The target is a DUF3887 domain-containing protein from cyanobacteria (Cyanophyceae), and the sequence used here may represent just one domain. Its binding site spans helices and neighboring strands, and the binder is a nanobody. Every structure and binding outcome described here is computed, not measured.

Target sequence: MKSTPSNQPEQSVQKTFTNLINALEQNNYTNFISQGNPAFKEGLTKQIFTHVSEQLAPRLKKGYSSVFLTKLNQQGYQVYLWKLSFKDGSDDIVARLSLKDAKVAGFWLN

Starting nanobody: EVQVVESGGGLVQPGGSLRLSCAASGFIYILGGNSMGWYRQAPGNQHERVAIIAFNGKTDYPDSVKGRFTISRDNAKNTGYLQMNSLKSEDTAVYYCATSYGPGEDAEFDYWGQGTQVTVSS

Predicted starting complex, target first:
């Protein structure tokens, strides 16, 4: 039996993920941190964000796809994983989104 | 993939100081949200937490090191530091750095270094 609802995140979570990636693609720091909790907003400076955005945006703009992998419960956080695949042929990466109370607590790309 | 490497251990006299560094690598893009911590273990003892720092810089210390040890972090370099002052012979241990995806002070740590030896003796 297919466990289909568990293979897709909640629509609000998918929207949050899409907004974060779009903000990185467009170098939009304000939008990127807008859904963050206070600790995330305080810890992620514009300088750090801009450095990452300038490195990643060209890859995103050349084309990418995302596939939802799984949801985890870790340390009281809801954690969501996607695979990002890039049309430029570079290595796949995993995006990891940590949420608590519908706010972004962390976002990593490995 | 994600690796944690400690440095800065060594031999020091009582009352001396050391600064440990903790470099986390393997994140392709550093956007953060992680916590970092320092633990120590002397022979025959269990691991003891000596410091935690949250992504936003909030810290926590046990009474045994409070006022003597200071944890800090540089989110741009994904690097943590432990400044250890007024060292005592009881501080002799292997010191381990740890990091996690959990951003809070209570995070359980997913990635651990191999440790750096600190020896406090005359």
């Amino acid at each position: 039996m297919k466990s289909t609802p568990s293979n897709q995140p909640e629509q609000s979570v998918q929207k949050t993920f899409t907004n974060l990636i779009n903000a990185l693609e467009q170098n939009n720091y304000t939008n990127f941190i807008s859904q963050g909790n206070p600790a995330f907003k305080e810890g992620l400076t514009k300088q750090i964000f801009t450095h990452v955005s300038e490195q990643l945006a060209p890859r995103l703009k050349k084309g990418y796809s995302s596939v939802f992998l799984t949801k985890l419960n870790q340390q009281g956080y809801q954690v969501y994983l996607w695979k990002l695949s890039f049309k430029d042929g570079s290595d796949d990466i995993v995006a990891r989104l940590s949420l608590k109370d519908a706010k972004v607590a962390g976002f990593w790309l490995n | 993939e994600v690796q944690v490497v400690e440095s800065g251990g060594g031999l020091v006299q009582p009352g001396g100081s050391l600064r440990l560094s903790c470099a986390a690598s393997g994140f392709i893009y550093i956007l953060g949200g992680n916590s970092m911590g320092w633990y120590r273990q002397a022979p025959g003892n269990q691991h003891e937490r000596v410091a935690i720092i949250a992504f936003n810089g909030k810290t926590d210390y046990p009474d045994s090191v409070k006022g003597r040890f200071t944890i800090s972090r540089d989110n741009a370099k994904n690097t943590g530091y432990l400044q250890m002052n007024s060292l005592k012979s009881e501080d002799t241990a292997v010191y381990y750095c740890a990091t996690s995806y959990g951003p809070g002070e209570d995070a359980e740590f997913d990635y651990w270094g191999q440790g750096t030896q600190v020896t406090v003796s005359s």

Numbering runs sequentially along each chain, not by an antibody scheme, and residues belong to the binder unless labelled as the target's. Each variant is built on and compared with the reference, the best design so far, initially the starting nanobody.

We begin with Gly33 to Leu in CDR1 and Ala107 to Arg in CDR3. Gly33 grazes target Ala105, Gly106 and Trp108, and Ala107 grazes target Gln75. The variant scores below the reference and is set aside. No reliable binding pose emerges, so crowding by the larger side chains is only a possible explanation.

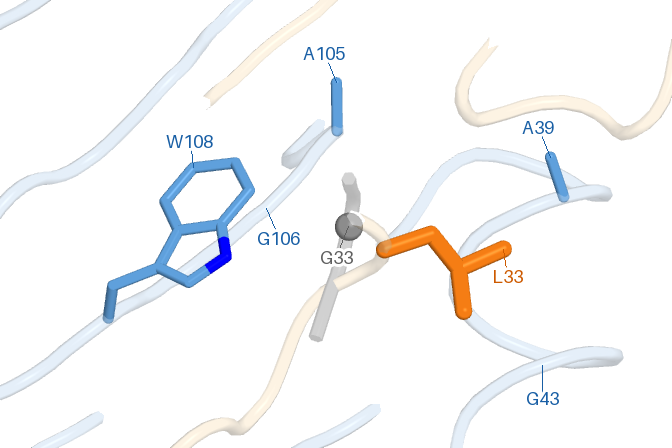
Gly33 to Leu near target Ala105, Gly106 and Trp108, with the old side chain gray, the new one orange and target residues blue. In every panel, a dashed line is a polar contact in that particular model; a bond that most other predictions lack is treated as absent in the text.

In CDR2, Phe55 to Trp is paired with Asn56 to Gly. Phe55 rests on target Phe40, Gly43 and Leu44, while Asn56 contacts target Ala39 and hydrogen-bonds to target Glu42. This variant is expected to be a stronger binder and becomes the reference. Trp55 keeps the packing and adds a hydrogen bond to the backbone of target Phe40, using an indole NH that phenylalanine lacks. That may outweigh the bond lost with Asn56, although CDR1 contacts also rearrange and neither substitution is tested alone.

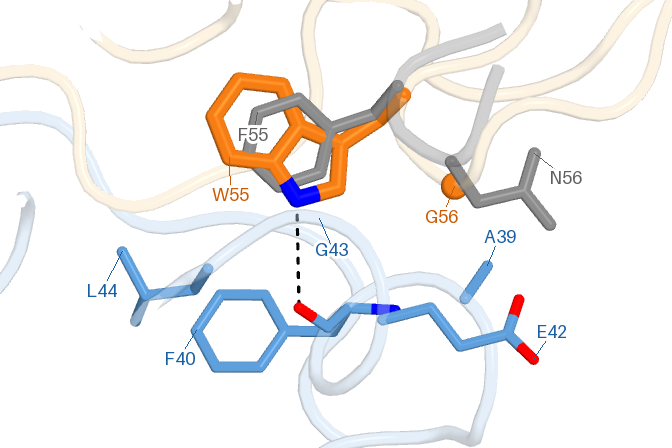
Phe55 to Trp and Asn56 to Gly beside target Ala39, Phe40, Glu42, Gly43 and Leu44.

Now consider Ile28 to Gln, Ile30 to Pro and Gly102 to Phe. The isoleucines lie against target Asn110 and Trp108, respectively, and Gly102 hardly reaches target Gln75. The calculation favors the combination, and all three substitutions are carried forward. Gln28 retains a backbone hydrogen bond to target Asn110, Pro30 makes only glancing contacts, and Phe102 settles against target Gln74, Gln75, Tyr77 and Val79. Covering this patch plausibly helps, but so may the contacts Tyr29 gains, including a hydrogen bond to target Arg59.

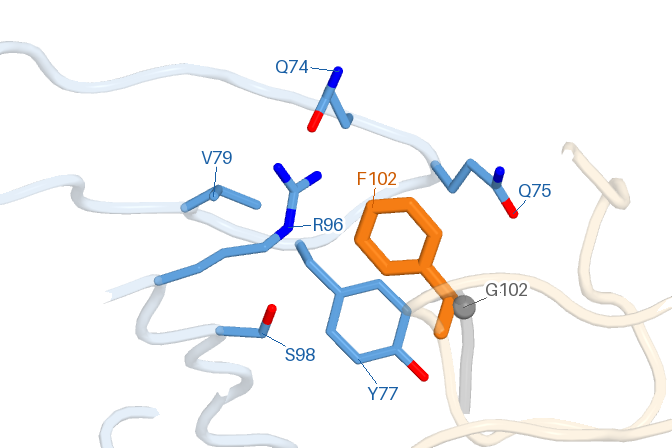
Gly102 to Phe with target Gln74, Gln75, Tyr77 and Val79.

The next variant combines Gly26 to His, Gln28 to Thr and Trp55 to His. Gly26 and Gln28 border target Asn110, and Trp55 covers target Phe40, Gly43 and Leu44. It scores far below the reference. Thr28 touches target Asn110 without the backbone bond, and His55 loses both the bond to target Phe40 and contact with target Leu44. The smaller ring may cover this surface too poorly.

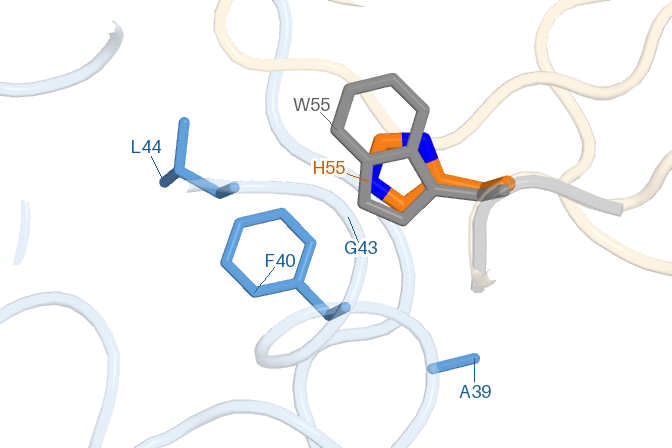
Trp55 to His beside target Phe40, Gly43 and Leu44.

Asp60 to Asn and Glu108 to Lys make the binder more positive. Asp60 has no lasting target contact, whereas Glu108 leans on target Gln75 and bonds to it through the backbone. The pair is predicted to be tolerated, scoring about level with the reference, and is not adopted. Lys108 keeps the same contacts, probably because a main-chain hydrogen bond depends little on side-chain charge.

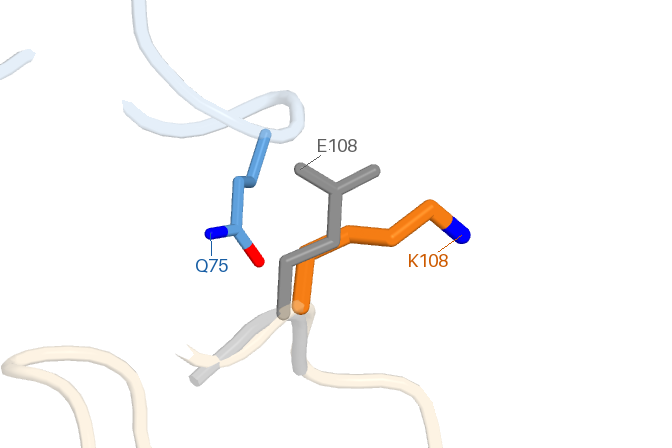
Glu108 to Lys next to target Gln75.

Phe27 to Leu and Phe102 to Gly replace rings that lie, respectively, on target Trp108 and on the patch around target Tyr77. The result is expected to be a weaker binder. Leu27 still meets target Trp108, but Gly102 makes no steady contact, and Glu108 loses its bond to target Gln75. Uncovering the patch is the likelier cause.

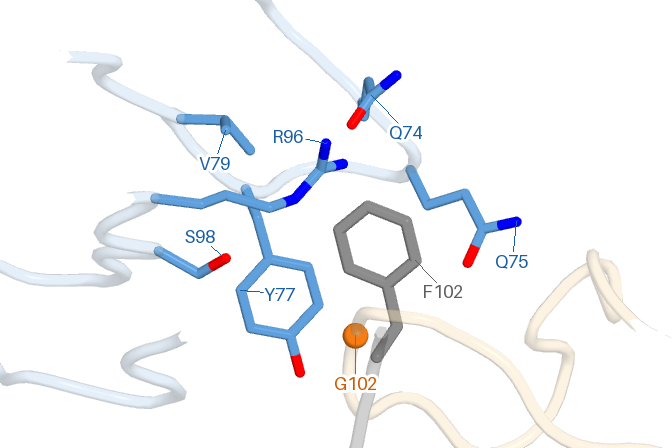
Phe102 to Gly with target Gln74, Gln75, Tyr77 and Val79.

Asp60 to Asn and Glu108 to Lys return, now with Tyr101 to Arg. Tyr101 packs against target Arg96 and Trp108 and hydrogen-bonds to target Trp108 and Asn110. The variant scores about the same as the reference, which stays in place. Arg101 loses those bonds and brings like charge near target Arg96, yet preserves the packing, which may soften the cost.

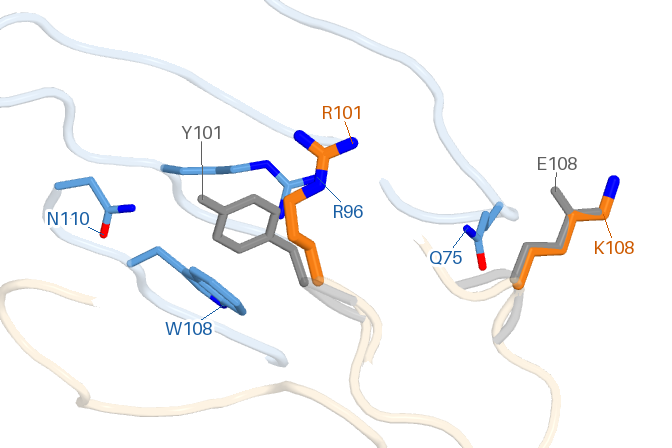
Tyr101 to Arg and Glu108 to Lys with target Gln75, Arg96, Trp108 and Asn110.

Another variant joins Glu108 to Lys with Ser35 to Ala and Ala54 to Gly. Of the old residues, only Glu108 steadily touches the target, at its Gln75. The set is predicted to be advantageous and enters the reference. Lys108 keeps the backbone bond, Pro103 gains contact with target Ala105, and Gly32 loses a bond to target Trp108. These contacts do not readily explain the gain; Ala35 and Gly54, still off the interface, might adjust loop shape.

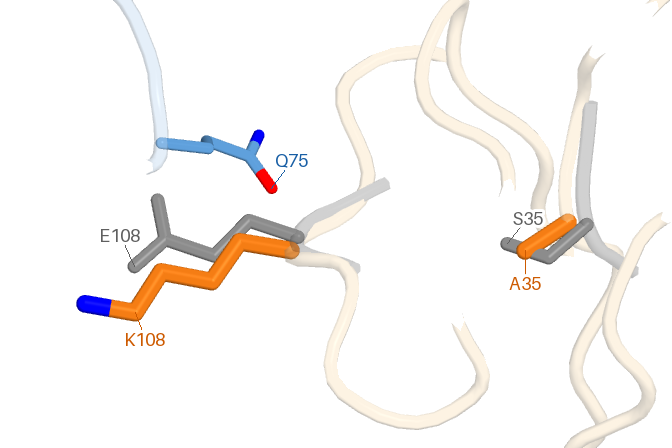
Glu108 to Lys and Ser35 to Ala, shown with target Gln75.

Back in CDR1, take Tyr29 to Asn and Gly32 to Asp. Tyr29 nestles among target Val52, Gln55, Leu56, Ile93 and Leu109 and bonds to target Arg59. The backbones of Tyr29 and Gly32 also pair with those of target Leu109 and Phe107, respectively. This variant is strongly disfavored by the calculation and cannot be placed reliably. Losing the ring's packing or forcing a charge against the target strand could each be responsible.

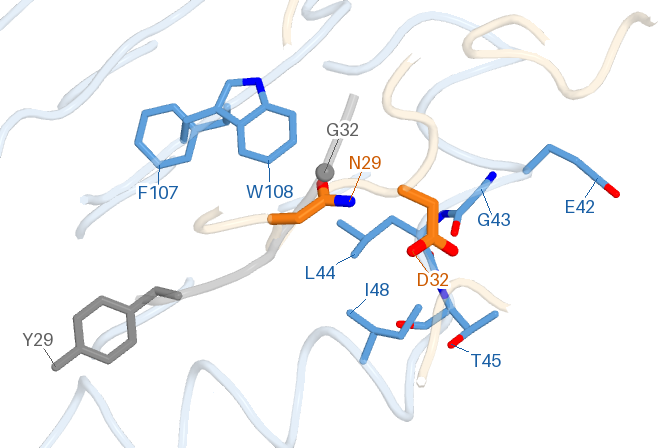
Tyr29 to Asn and Gly32 to Asp, overlaid on the reference pose near target Leu44, Ile48, Phe107 and Trp108.

Gly33 to Val, Trp55 to Thr and Pro103 to Met involve all three loops. Gly33 skims the strand around target Gly106, Trp55 bonds to target Phe40, and Pro103 sits on target Tyr77 and Ala105. A much weaker binder is expected. Val33 reaches target Gly43, but Thr55 has no steady contact, Met103 only brushes the surface, and framework Ala76 leaves target Ile48. The losses probably add up across the interface.

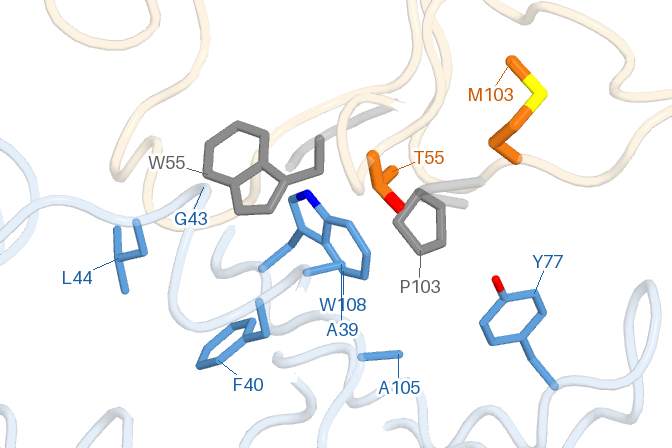
Trp55 to Thr and Pro103 to Met with target Phe40, Leu44, Tyr77 and Ala105.

Next come Leu31 to Trp and Gly56 to Lys. Leu31 occupies a hydrophobic pocket formed by target Leu24, Phe32, Leu44, Phe49, Val52 and Phe107, while Gly56 lightly touches target Ala39, Glu42 and Gly43. The pair is predicted to be severely damaging, and no dependable pose is found. Tryptophan may be too large for a pocket that fits leucine, though Lys56 could contribute.

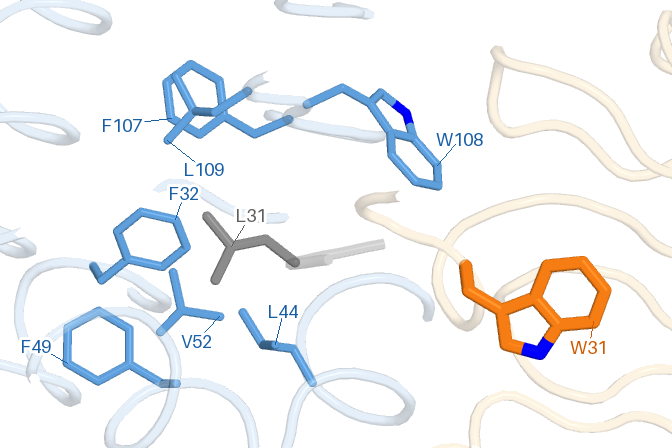
Leu31 to Trp, overlaid on the reference pose among target Phe32, Leu44, Phe49, Val52 and Phe107.

Glu105 to Ile and Phe109 to Leu alter CDR3 residues with no persistent target contact. The variant scores above the reference and replaces it. Neither new residue engages the target, and Tyr101 loses its backbone bond to target Trp108. The contacts leave the gain unexplained, although an effect on loop conformation is conceivable.

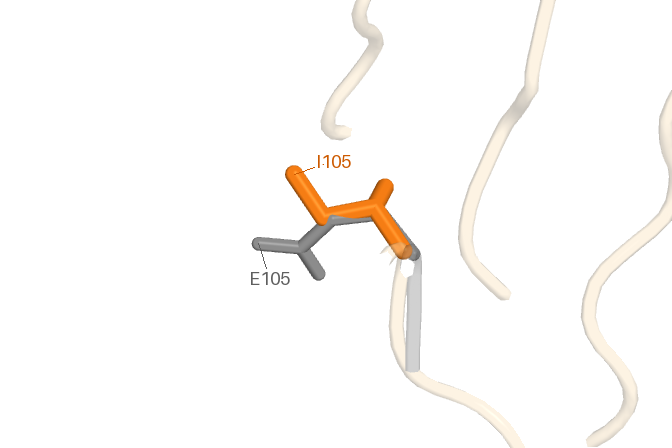
Glu105 to Ile, with no target residue near enough to be drawn.

Tyr29 to Ser, Leu31 to Gln and Gly56 to Asp introduce polar side chains. The old residues lie, respectively, against target Val52 and Leu56, in the hydrophobic pocket, and near target Glu42. The calculation strongly disfavors this variant. The pose shifts, with Asp56 meeting target Ala39 and both Ser29 and Gln31 left with marginal contacts. Polar groups are costly to bury in a nonpolar surface, so CDR1 has probably lost its anchorage.

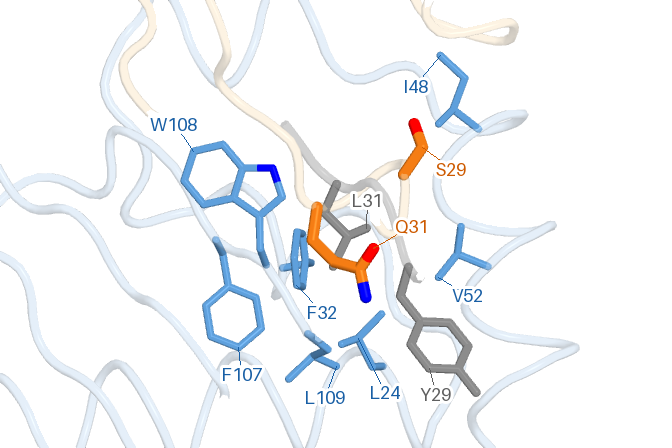
Leu31 to Gln and Tyr29 to Ser with target Leu24, Phe32, Val52, Phe107 and Trp108.

Pro30 to Asp, Gly33 to Arg and Tyr101 to Arg each add a charge. Pro30 brushes target Ile48 and Val52, Gly33 lies by target Gly106, and Tyr101 rests on target Arg96 and Trp108. The variant scores far below the reference, and its pose is uncertain. Since Arg101 is tolerated in an earlier background, suspicion falls on Asp30 and Arg33, but the effects cannot be separated.

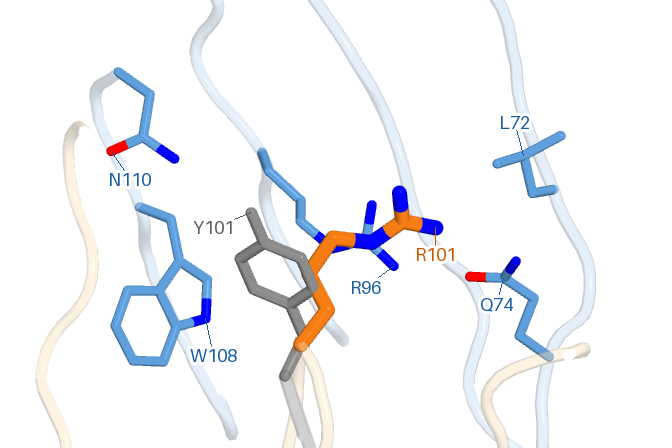
Tyr101 to Arg, overlaid on the reference pose near target Arg96, Trp108 and Asn110.

Within CDR3, Phe102 to Val accompanies Ala107 to Leu. Phe102 covers target Gln74, Gln75, Tyr77 and Val79, while Ala107 just reaches target Gln75. This is expected to be a far weaker binder. Leu107 gains packing against target Gln75 and Tyr77, but Val102 scarcely touches the target. A short, branched side chain apparently cannot match the ring's reach, even with new contacts nearby.

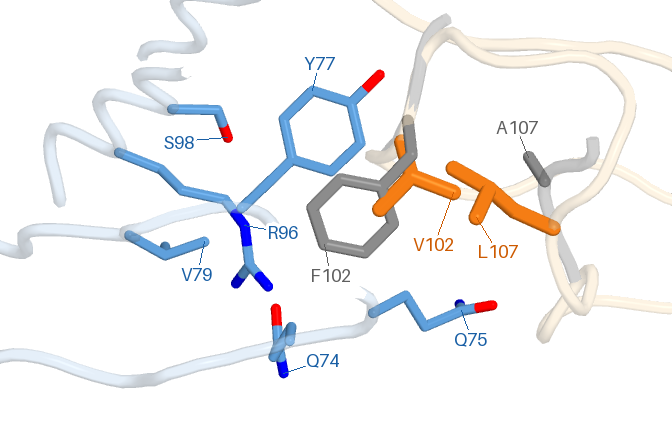
Phe102 to Val and Ala107 to Leu with target Gln74, Gln75, Tyr77 and Val79.

Tyr29 to Val is then combined with Lys108 to Gln. Tyr29 bridges the helix around target Leu56 and the strands bearing target Ile93 and Leu109, and Lys108 bonds to target Gln75. The variant scores below the reference. Both positions keep their backbone bonds, and Val29 still contacts target Val52 and Leu109, but it misses target Gln55, Leu56, Arg59 and Ile93. Valine seems to supply only part of what tyrosine offers.

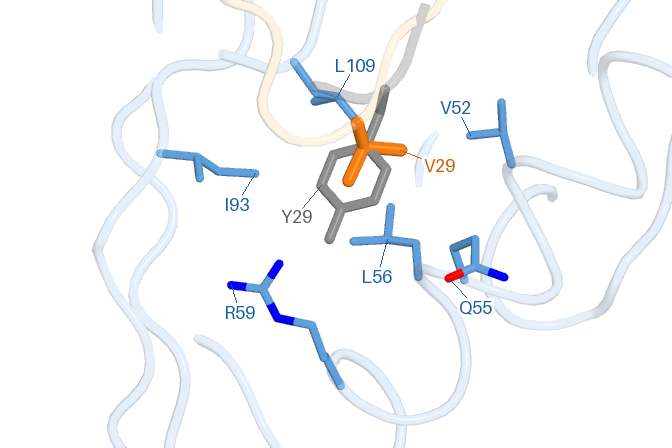
Tyr29 to Val among target Val52, Gln55, Leu56, Arg59, Ile93 and Leu109.

Gly26 to Ile, Gly32 to Lys and Gly33 to Leu add side chains to CDR1. Gly26 grazes target Asn110, Gly32 pairs with the backbone of target Phe107, and Gly33 skims that same strand. The substitutions are predicted to be highly damaging, with no trustworthy pose. Glycine may provide the clearance or backbone freedom that lets this loop approach the strand.

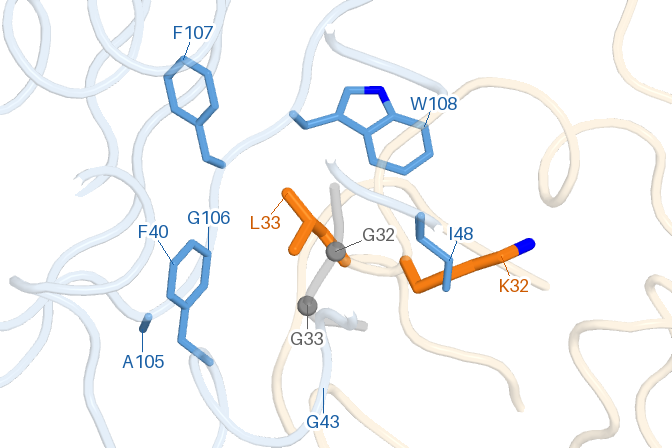
Gly33 to Leu and Gly32 to Lys, overlaid on the reference pose near target Phe40, Gly106, Phe107 and Trp108.

Trp55 to Val and Phe102 to Asp change the residues covering the patches around target Phe40 and Tyr77. The pair is heavily disfavored by the calculation. No convincing complex is available to inspect, but the outcome fits the idea that both patches prefer large aromatic side chains.

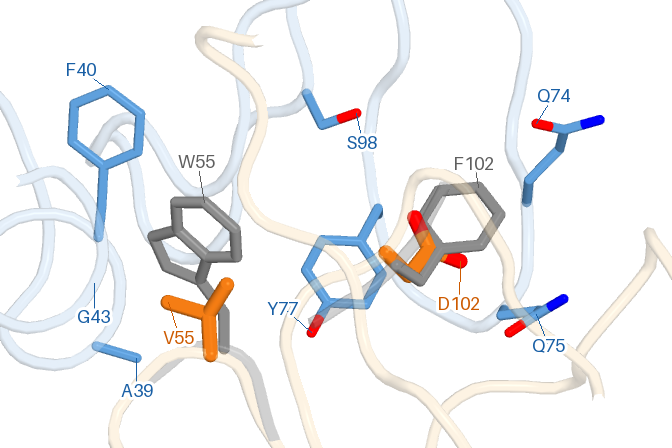
Phe102 to Asp and Trp55 to Val, overlaid on the reference pose with target Phe40, Gly43, Gln75 and Tyr77.

Asn34 to Ser is paired with Tyr101 to Arg. Both old residues touch target Trp108, and Tyr101 also contacts target Arg96 and bonds to target Asn110. The variant scores far below the reference. Both new residues still meet target Trp108, and Arg101 gains a backbone bond to it, but loses tyrosine's other interactions and sits near the positive target Arg96. Repulsion may contribute, yet the earlier tolerance of Arg101 suggests that Ser34 or the changed background also matters.

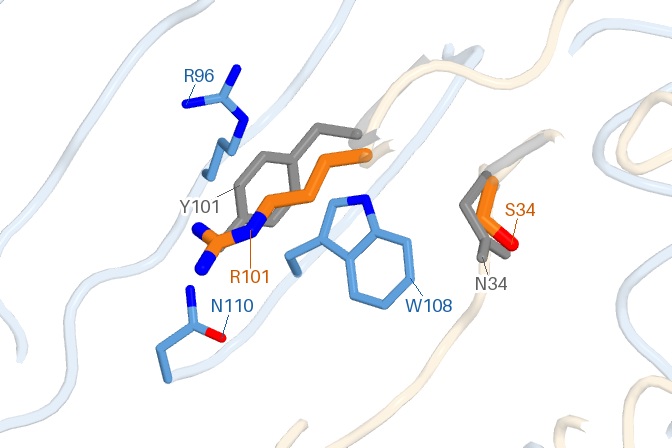
Tyr101 to Arg and Asn34 to Ser with target Arg96, Trp108 and Asn110.

The best design overall is therefore the reference established by Glu105 to Ile and Phe109 to Leu. It also carries Ile28 to Gln, Ile30 to Pro, Ser35 to Ala, Ala54 to Gly, Phe55 to Trp, Asn56 to Gly, Gly102 to Phe and Glu108 to Lys. It scores far above the starting nanobody, and its interface is predicted with confidence.

Final nanobody: EVQVVESGGGLVQPGGSLRLSCAASGFQYPLGGNAMGWYRQAPGNQHERVAIIGWGGKTDYPDSVKGRFTISRDNAKNTGYLQMNSLKSEDTAVYYCATSYFPGIDAKLDYWGQGTQVTVSS

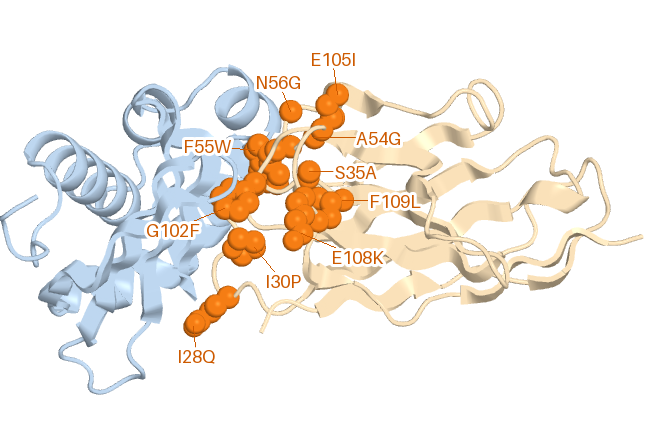
The final complex, with the target pale blue, the binder pale orange and side chains that differ from the start as orange spheres.

For this target, the predictions favor a CDR1 anchored by tyrosine at 29, which combines broad packing with a hydrogen bond to target Arg59, and by leucine at 31 in the hydrophobic pocket. Glycines at 32 and 33 appear to suit the close approach to the target strand. The other loops are best served by aromatics: tryptophan at 55 against target Phe40 and Leu44, phenylalanine at 102 over target Tyr77 and its neighbors, and, less certainly, tyrosine at 101 beside target Arg96 and Trp108. Binder position 108 keeps its backbone bond with several side chains, and substitutions outside the interface can also help.

Because the substitutions come in groups, these preferences remain inferences. Taken together, the predictions favor avoiding bulk at 32 and 33, polar or oversized residues at 31, and smaller replacements for the rings at 29, 55 and 102.